The starting design is an antibody Fv set against a ubiquitin-like domain-containing protein.

Target: MFEEDEFDEDLEDVAEKTPSISAKTPIPPPVVKGKKINLFFMSTIGPGEKKEKLGINTGNRVGDIKTTVGNLFGLNSPDFHLSYGGVTMDEANPLQDYDVGDGDTVLLIPASTAG

Starting design: VH: QVQLQESGPGLVKPSETLSLTCTVSGGSIRNVNLLYGWIRQPPGKGLEWIGSISYNEIDLYNPSLKSRVTISVDTSKNQFSLKMNSMTAADTAVYYCARTPGESEIKKNPGIRNSFDYWGQGTLVTVSS VL: QSALTQPPSVSGAPGQRVAISCTGSSANISPGVPVHWYQQLPRTAPKLLIYGAKNRPSGVPDRFSGSQSGTSASLVITGLQPEDEADYFCQSRDITRIELVFGTGTKVTVL

Backbone model:
Amino acid sequence: MFEEDEFDEDLEDVAEKTPSISAKTPIPPPVVKGKKINLFFMSTIGPGEKKEKLGINTGNRVGDIKTTVGNLFGLNSPDFHLSYGGVTMDEANPLQDYDVGDGDTVLLIPASTAG
Amino acid sequence: QVQLQESGPGLVKPSETLSLTCTVSGGSIRNVNLLYGWIRQPPGKGLEWIGSISYNEIDLYNPSLKSRVTISVDTSKNQFSLKMNSMTAADTAVYYCARTPGESEIKKNPGIRNSFDYWGQGTLVTVSS
Amino acid sequence: QSALTQPPSVSGAPGQRVAISCTGSSANISPGVPVHWYQQLPRTAPKLLIYGAKNRPSGVPDRFSGSQSGTSASLVITGLQPEDEADYFCQSRDITRIELVFGTGTKVTVL
Repeated sequence: MFEEDEFDEDLEDVAEKTPSISAKTPIPPPVVKGKKINLFFMSTIGPGEKKEKLGINTGNRVGDIKTTVGNLFGLNSPDFHLSYGGVTMDEANPLQDYDVGDGDTVLLIPASTAG
Repeated sequence: QVQLQESGPGLVKPSETLSLTCTVSGGSIRNVNLLYGWIRQPPGKGLEWIGSISYNEIDLYNPSLKSRVTISVDTSKNQFSLKMNSMTAADTAVYYCARTPGESEIKKNPGIRNSFDYWGQGTLVTVSS
Repeated sequence: QSALTQPPSVSGAPGQRVAISCTGSSANISPGVPVHWYQQLPRTAPKLLIYGAKNRPSGVPDRFSGSQSGTSASLVITGLQPEDEADYFCQSRDITRIELVFGTGTKVTVL
């Protein structure tokens, strides 16, 4: 993937001469219109309950939120998932798809090791 | 090279609102995993973190200040801003903007998480009649 | 308000060793919550000096070293130089109060 030197949008409107793999350097998408809410992020990974209260624009991709939250908790993104209402959220979706409300809690849960 | 520069009034009257802006040059703030923060230092005293924001509006605040603080971002100007209501003499300080490293730095060096690797020069704000 | 405690001052002669302690709690200094250090020369902004308890950014001399154990961290300056006279701050993250916290600061005086 390219760094911030990406000329291509991820809507695939610019073609480059590359082998059959689309070598896109991600241009960060514009923030999708959403509302600003406060959420608690709570981890049960390790001893004791750990919480982080963040202001979140709900138009953010769950994956982007996960990366920022992971860094605040000192966790690597692949090692956990975000869950709301007992459901692991799809990282490609904006948070607003999950009807989270102001003051709600999102859980950080360990990624299962498939075996 | 990335540089940060604070701007805004150096004098604010008691009870009024402080507004400061941090302009980022030499790089884009449109990086999903970078956090930009405000830190202040009263004369002769230590550093106090005020709050931080990403360009896509993920923010967090010092709990003792959050009732009167708002941090915002304007990606079209490559800037982020601090608004602090109800200023008093105790708020007289040098105000710094600073950057927290993003995921590319953290992947190489996980121990750099939650540090401030670039700082502005700071701007003195005096609260006085 | 400070969450991390440092001595207000330490001093040493050129060439000597000084150490600066940074004391916290399990919420802000622990194996998963590394401590960072900043040097603030007179009338300048702080500069990242040590990150992740012990790592030096490019350009920081190896006479600066850091360590972390239990709920404490330490910055050591060996071969003390006159240009090391500055204020030094530790910094970490409080995982229970959801904040970035600085130490109270230590003035290093070179005699």

Numbering runs sequentially along each chain. Heavy-chain CDR-H2 lies along the target strand around Gly55, with its Ile58 and Leu60 reaching between that strand and a helix. CDR-H1 and CDR-H3 meet the helix, while CDR-L3 covers the target's Lys50 to Lys53. All structures and outcomes here are predictions, with no measured affinities behind them.

## Mutant 1

Problem: What happens with phenylalanine in place of both heavy-chain Ile58 and light-chain Ile98?

Solution: Predicted binding is much weaker. Heavy-chain Phe58 keeps the target's Ile56 and Thr68 but loses Ile65, suggesting that a ring fits this hollow poorly. Light-chain Phe98 trades target Lys51 and Lys53 for Leu72. Either mutation could be responsible.

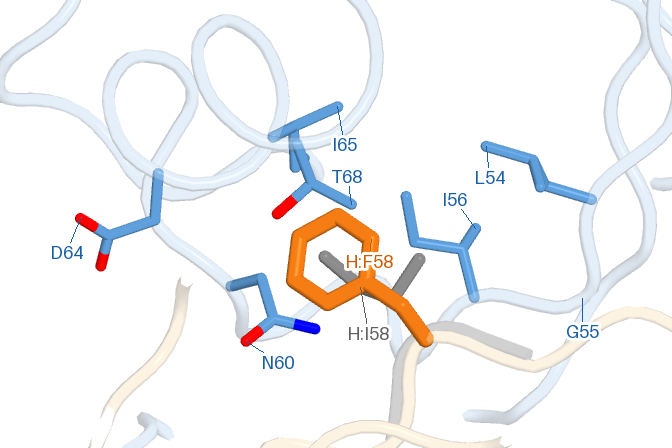
Phenylalanine in place of heavy-chain Ile58 near Ile56, Ile65 and Thr68, with the old side chain gray, the new orange and target residues blue. Each close-up shows one of several predicted models, with close polar atoms joined by dashes; a bond that most other predictions lack is treated as absent in the text.

## Mutant 2

Problem: How does the design fare with isoleucine in place of heavy-chain Leu60, leucine in place of heavy-chain Arg113 and histidine in place of light-chain Ile98?

Solution: It ranks lower. Heavy-chain Ile60 loses target Leu72, and Leu113 cannot make arginine's hydrogen bonds to target Asn71 and Asn76. New hydrogen bonds from light-chain His98 to target Lys51 and Glu52 apparently do not compensate.

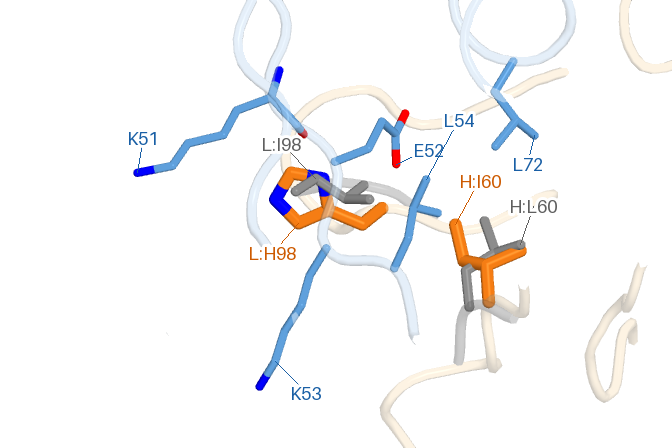
Histidine in place of light-chain Ile98 and isoleucine in place of heavy-chain Leu60, with target Glu52, Leu54 and Leu72.

## Mutant 3

Problem: What follows from lysine in place of Arg30, glutamate in place of Ile58 and glycine in place of Asp59, all heavy-chain?

Solution: The mutant ranks far worse, and its placement is too uncertain to read contacts from. Plausibly, a charge at heavy-chain 58 suits its hydrophobic surroundings badly, while glycine cannot replace Asp59's salt bridge to target Lys36.

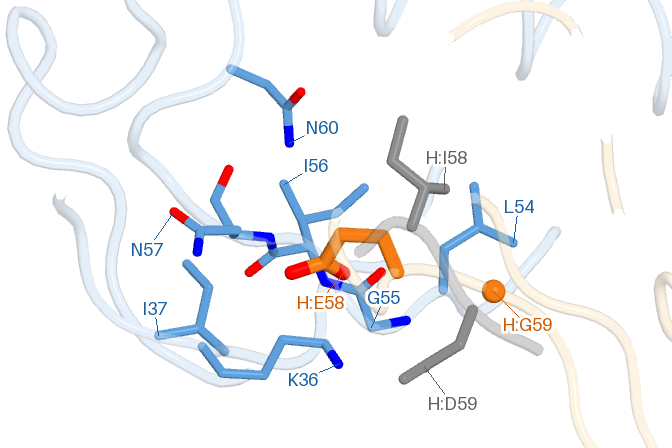
Glutamate and glycine in place of heavy-chain Ile58 and Asp59, overlaid on the incumbent's pose near target Lys36, Gly55 and Ile56.

## Mutant 4

Problem: Does leucine in place of heavy-chain Ile58 matter on its own?

Solution: The mutation is predicted to be deleterious. Like phenylalanine, leucine retains target Ile56 and Thr68 but misses Ile65. The binder moves, and heavy-chain Asn56 loses a hydrogen bond to target Asn60. Leucine and isoleucine are isomers, so the branching pattern probably matters here.

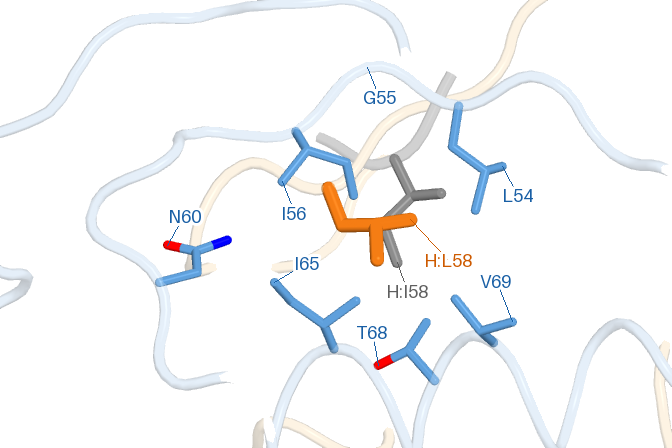
Leucine in place of heavy-chain Ile58, with target Ile56, Ile65 and Thr68.

## Mutant 5

Problem: What does serine in place of heavy-chain Ile112 do?

Solution: Predicted binding is stronger, making this the incumbent. Neither side chain in this CDR-H3 position holds a lasting target contact, so the effect is presumably indirect. As the binder resettles, heavy-chain Val32 gains target Thr67 and a backbone hydrogen bond to Thr68, and heavy-chain Leu35 reaches target Leu72.

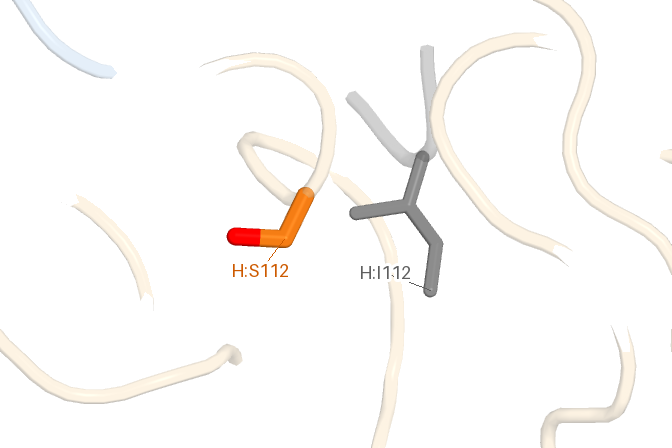
Serine in place of heavy-chain Ile112, with no target residue near enough to draw.

## Mutant 6

Problem: What comes of aspartate in place of heavy-chain Glu105 and arginine in place of light-chain Ile98?

Solution: This is expected to be a much weaker binder. Heavy-chain 105 makes no consistent contact in either form. Light-chain Arg98 adds target Lys51 to its contact with Glu52, but forms no salt bridge. Nearby target lysines may repel it, though the contacts leave the drop unexplained.

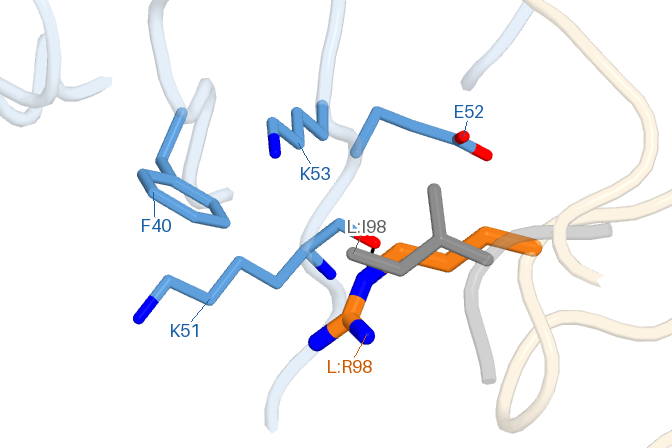
Arginine in place of light-chain Ile98, with target Lys51, Glu52 and Lys53.

## Mutant 7

Problem: Where does the design rank with isoleucine in place of heavy-chain Val32, phenylalanine in place of heavy-chain Leu35 and arginine in place of light-chain Gly32?

Solution: It ranks far lower. Heavy-chain Ile32 loses target Thr67, while Phe35 adds target Thr68 to its Leu72 contact. Light-chain Arg32 only grazes target Gly46 and Pro47, and heavy-chain Arg113 loses its hydrogen bond to target Asn71. These effects cannot be separated.

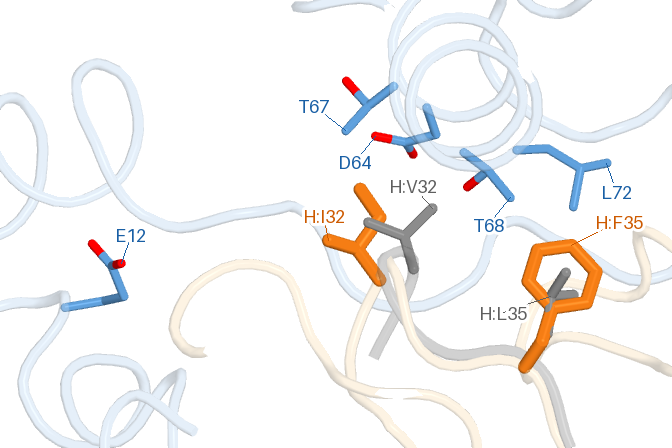
Isoleucine and phenylalanine in place of heavy-chain Val32 and Leu35, with target Asp64, Thr68 and Leu72.

## Mutant 8

Problem: What about phenylalanine in place of heavy-chain Leu35 with arginine in place of heavy-chain Asn114?

Solution: The pair is predicted to be beneficial and joins Ser112 in the incumbent. Heavy-chain Phe35 again spans target Thr68 and Leu72. Arg114 keeps asparagine's hydrogen bond to the target's Leu72 backbone and adds salt bridges to Glu49 and Glu52, although heavy-chain Arg113 lets go of target Asn71 and Asn76. A long cation seems suited to this acidic patch, but neither mutation is tested alone.

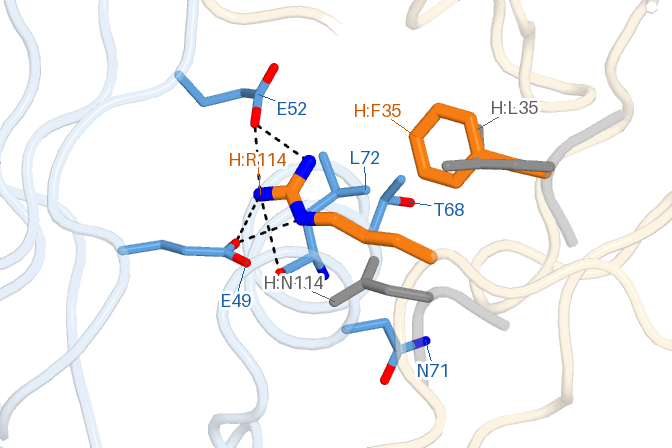
Arginine and phenylalanine in place of heavy-chain Asn114 and Leu35, with target Glu49, Glu52 and Leu72.

## Mutant 9

Problem: What results from tyrosine in place of heavy-chain Ser54, isoleucine in place of heavy-chain Tyr118 and alanine in place of light-chain Val33?

Solution: Predicted binding is far weaker. Heavy-chain Tyr54 gains the target helix at Asn71 and Leu72 and presses on Thr68, while the other mutated residues have no lasting contacts. Heavy-chain Arg114 loses its bridge to target Glu49, and light-chain Arg93 its bond to the Lys51 backbone. The added bulk may displace the binder.

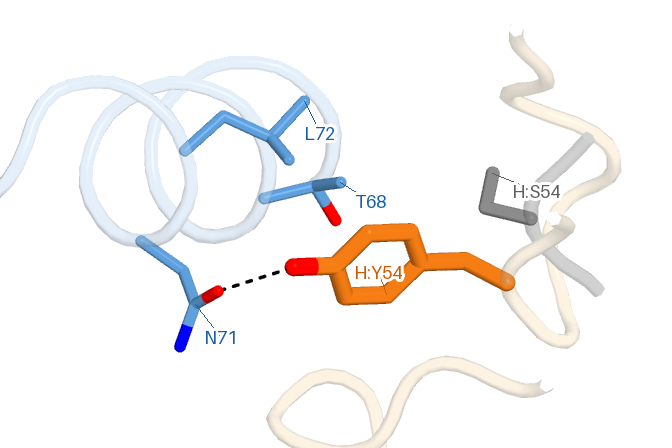
Tyrosine in place of heavy-chain Ser54, with target Thr68, Asn71 and Leu72.

## Mutant 10

Problem: How does isoleucine in place of heavy-chain Ser104 perform?

Solution: It ranks worse. Serine skims the target's Glu3, and isoleucine skims Glu3 and Asp5, acidic neighbours that probably offer a hydrophobic side chain little. Heavy-chain Arg113 gains a bond to the target's Asn71 backbone, but Arg114 loses its Glu49 salt bridge.

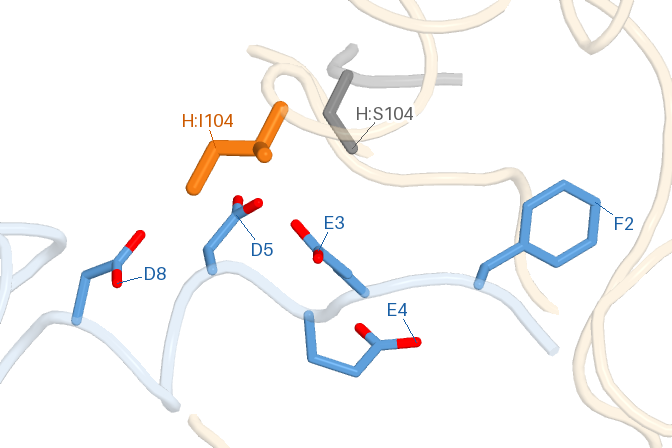
Isoleucine in place of heavy-chain Ser104, with target Glu3 and Asp5.

## Mutant 11

Problem: What is the effect of alanine in place of heavy-chain Val32, glycine in place of heavy-chain Glu57 and aspartate in place of light-chain Gly32?

Solution: The mutant is expected to be a stronger binder, and all three mutations enter the incumbent. Heavy-chain Ala32 gives up valine's helix contacts, and Gly57 still hydrogen-bonds to target Lys36 through its backbone. Light-chain Asp32 merely brushes target Pro47. Heavy-chain Arg113 gains a bond to the target's Leu72 backbone, but the contacts do not clearly explain the gain.

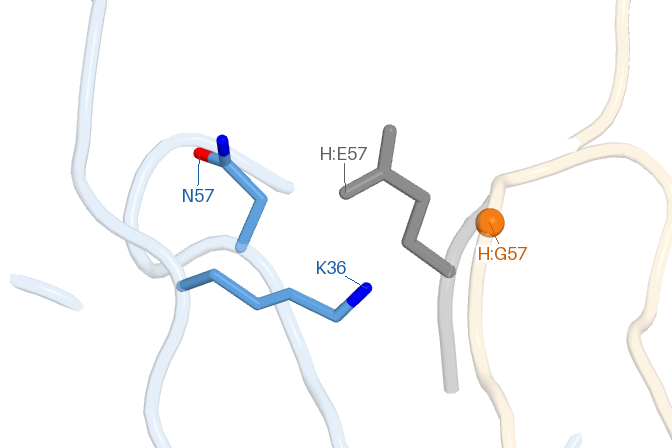
Glycine in place of heavy-chain Glu57, with target Lys36 and Asn57.

## Mutant 12

Problem: What happens with glutamine in place of both heavy-chain Asp59 and light-chain Arg93, plus leucine in place of heavy-chain Pro101?

Solution: The combination is predicted to be strongly deleterious. Heavy-chain Gln59 loses the salt bridge to target Lys36 and the hydrogen bonds to Gly55. Light-chain Gln93 loses target Glu52 and Lys51, while heavy-chain 101 had little contact to lose. Removing charge pairs from both chains is a likely cause.

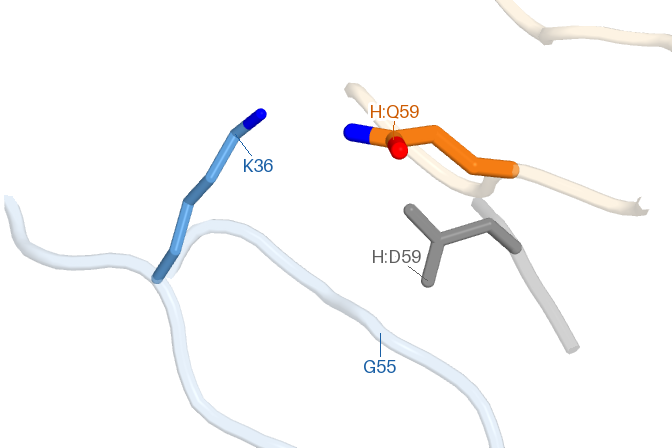
Glutamine in place of heavy-chain Asp59, with target Lys36 and Gly55.

## Mutant 13

Problem: How do isoleucine in place of Leu34, tyrosine in place of Phe35 and isoleucine in place of Leu60, all heavy-chain, fare together?

Solution: They rank far lower, and no reliable binding geometry emerges. In the incumbent, heavy-chain Leu34 grazes target Asn71, Phe35 covers Thr68 and Leu72, and Leu60 meets Leu54. A buried hydroxyl or altered branching could disturb this fit, but that is conjecture.

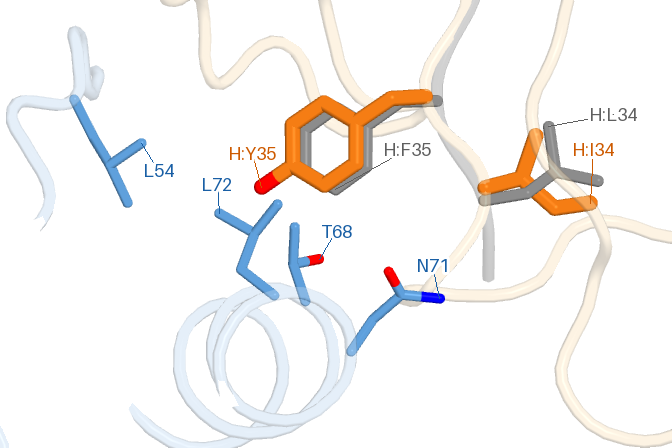
Tyrosine and isoleucine in place of heavy-chain Phe35 and Leu34, overlaid on the incumbent's pose near target Thr68, Asn71 and Leu72.

## Mutant 14

Problem: What comes of lysine in place of heavy-chain Asn33, isoleucine in place of heavy-chain Arg113 and leucine in place of light-chain Ile98?

Solution: The set is predicted to be neutral, and the incumbent stays. Heavy-chain Lys33 and Ile113 lose hydrogen bonds to the backbone of target Thr67 and Leu72, respectively, but still lie against those residues. Light-chain Leu98 keeps target Lys51 and Glu52. Renewed helix contacts from heavy-chain Ala32 may offset the losses.

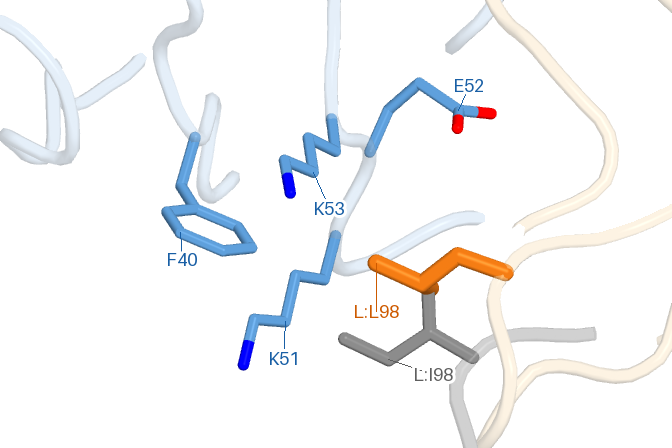
Leucine in place of light-chain Ile98, with target Lys51 and Glu52.

## The final design

Mutant 11 is the overall best, ranking far higher than the start with a confidently predicted interface. It carries heavy-chain Ala32, Phe35, Gly57, Ser112 and Arg114, and light-chain Asp32.

Final design: VH: QVQLQESGPGLVKPSETLSLTCTVSGGSIRNANLFYGWIRQPPGKGLEWIGSISYNGIDLYNPSLKSRVTISVDTSKNQFSLKMNSMTAADTAVYYCARTPGESEIKKNPGSRRSFDYWGQGTLVTVSS VL: QSALTQPPSVSGAPGQRVAISCTGSSANISPDVPVHWYQQLPRTAPKLLIYGAKNRPSGVPDRFSGSQSGTSASLVITGLQPEDEADYFCQSRDITRIELVFGTGTKVTVL

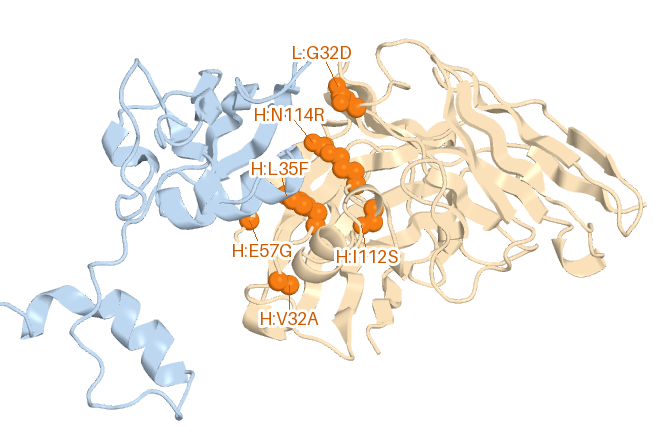
The final complex, with the target pale blue, the binder pale orange and side chains that differ from the start as orange spheres.

## What this target wants

The predictions favor a closely fitted hydrophobic centre. Heavy-chain Ile58 sits among target Leu54, Ile56, Ile65 and Thr68, flanked by heavy-chain Leu60 on target Leu54 and Phe35 on Thr68 and Leu72. Around it they favor complementary charges: heavy-chain Asp59 for target Lys36, and heavy-chain Arg114 and light-chain Arg93 for target Glu52. Heavy-chain Asn33 and Arg113 hold the helix but appear more tolerant of change. Light-chain 98 seems to suit an aliphatic side chain, and serine is preferred to isoleucine at heavy-chain 104 and 112.

The clearest change to avoid is replacing heavy-chain Ile58, even with leucine. On evidence from combined mutations only, the predictions also disfavor removing the charges at heavy-chain 59 and light-chain 93, tyrosine at heavy-chain 35 or 54, isoleucine at heavy-chain 60, and a ring or positive charge at light-chain 98.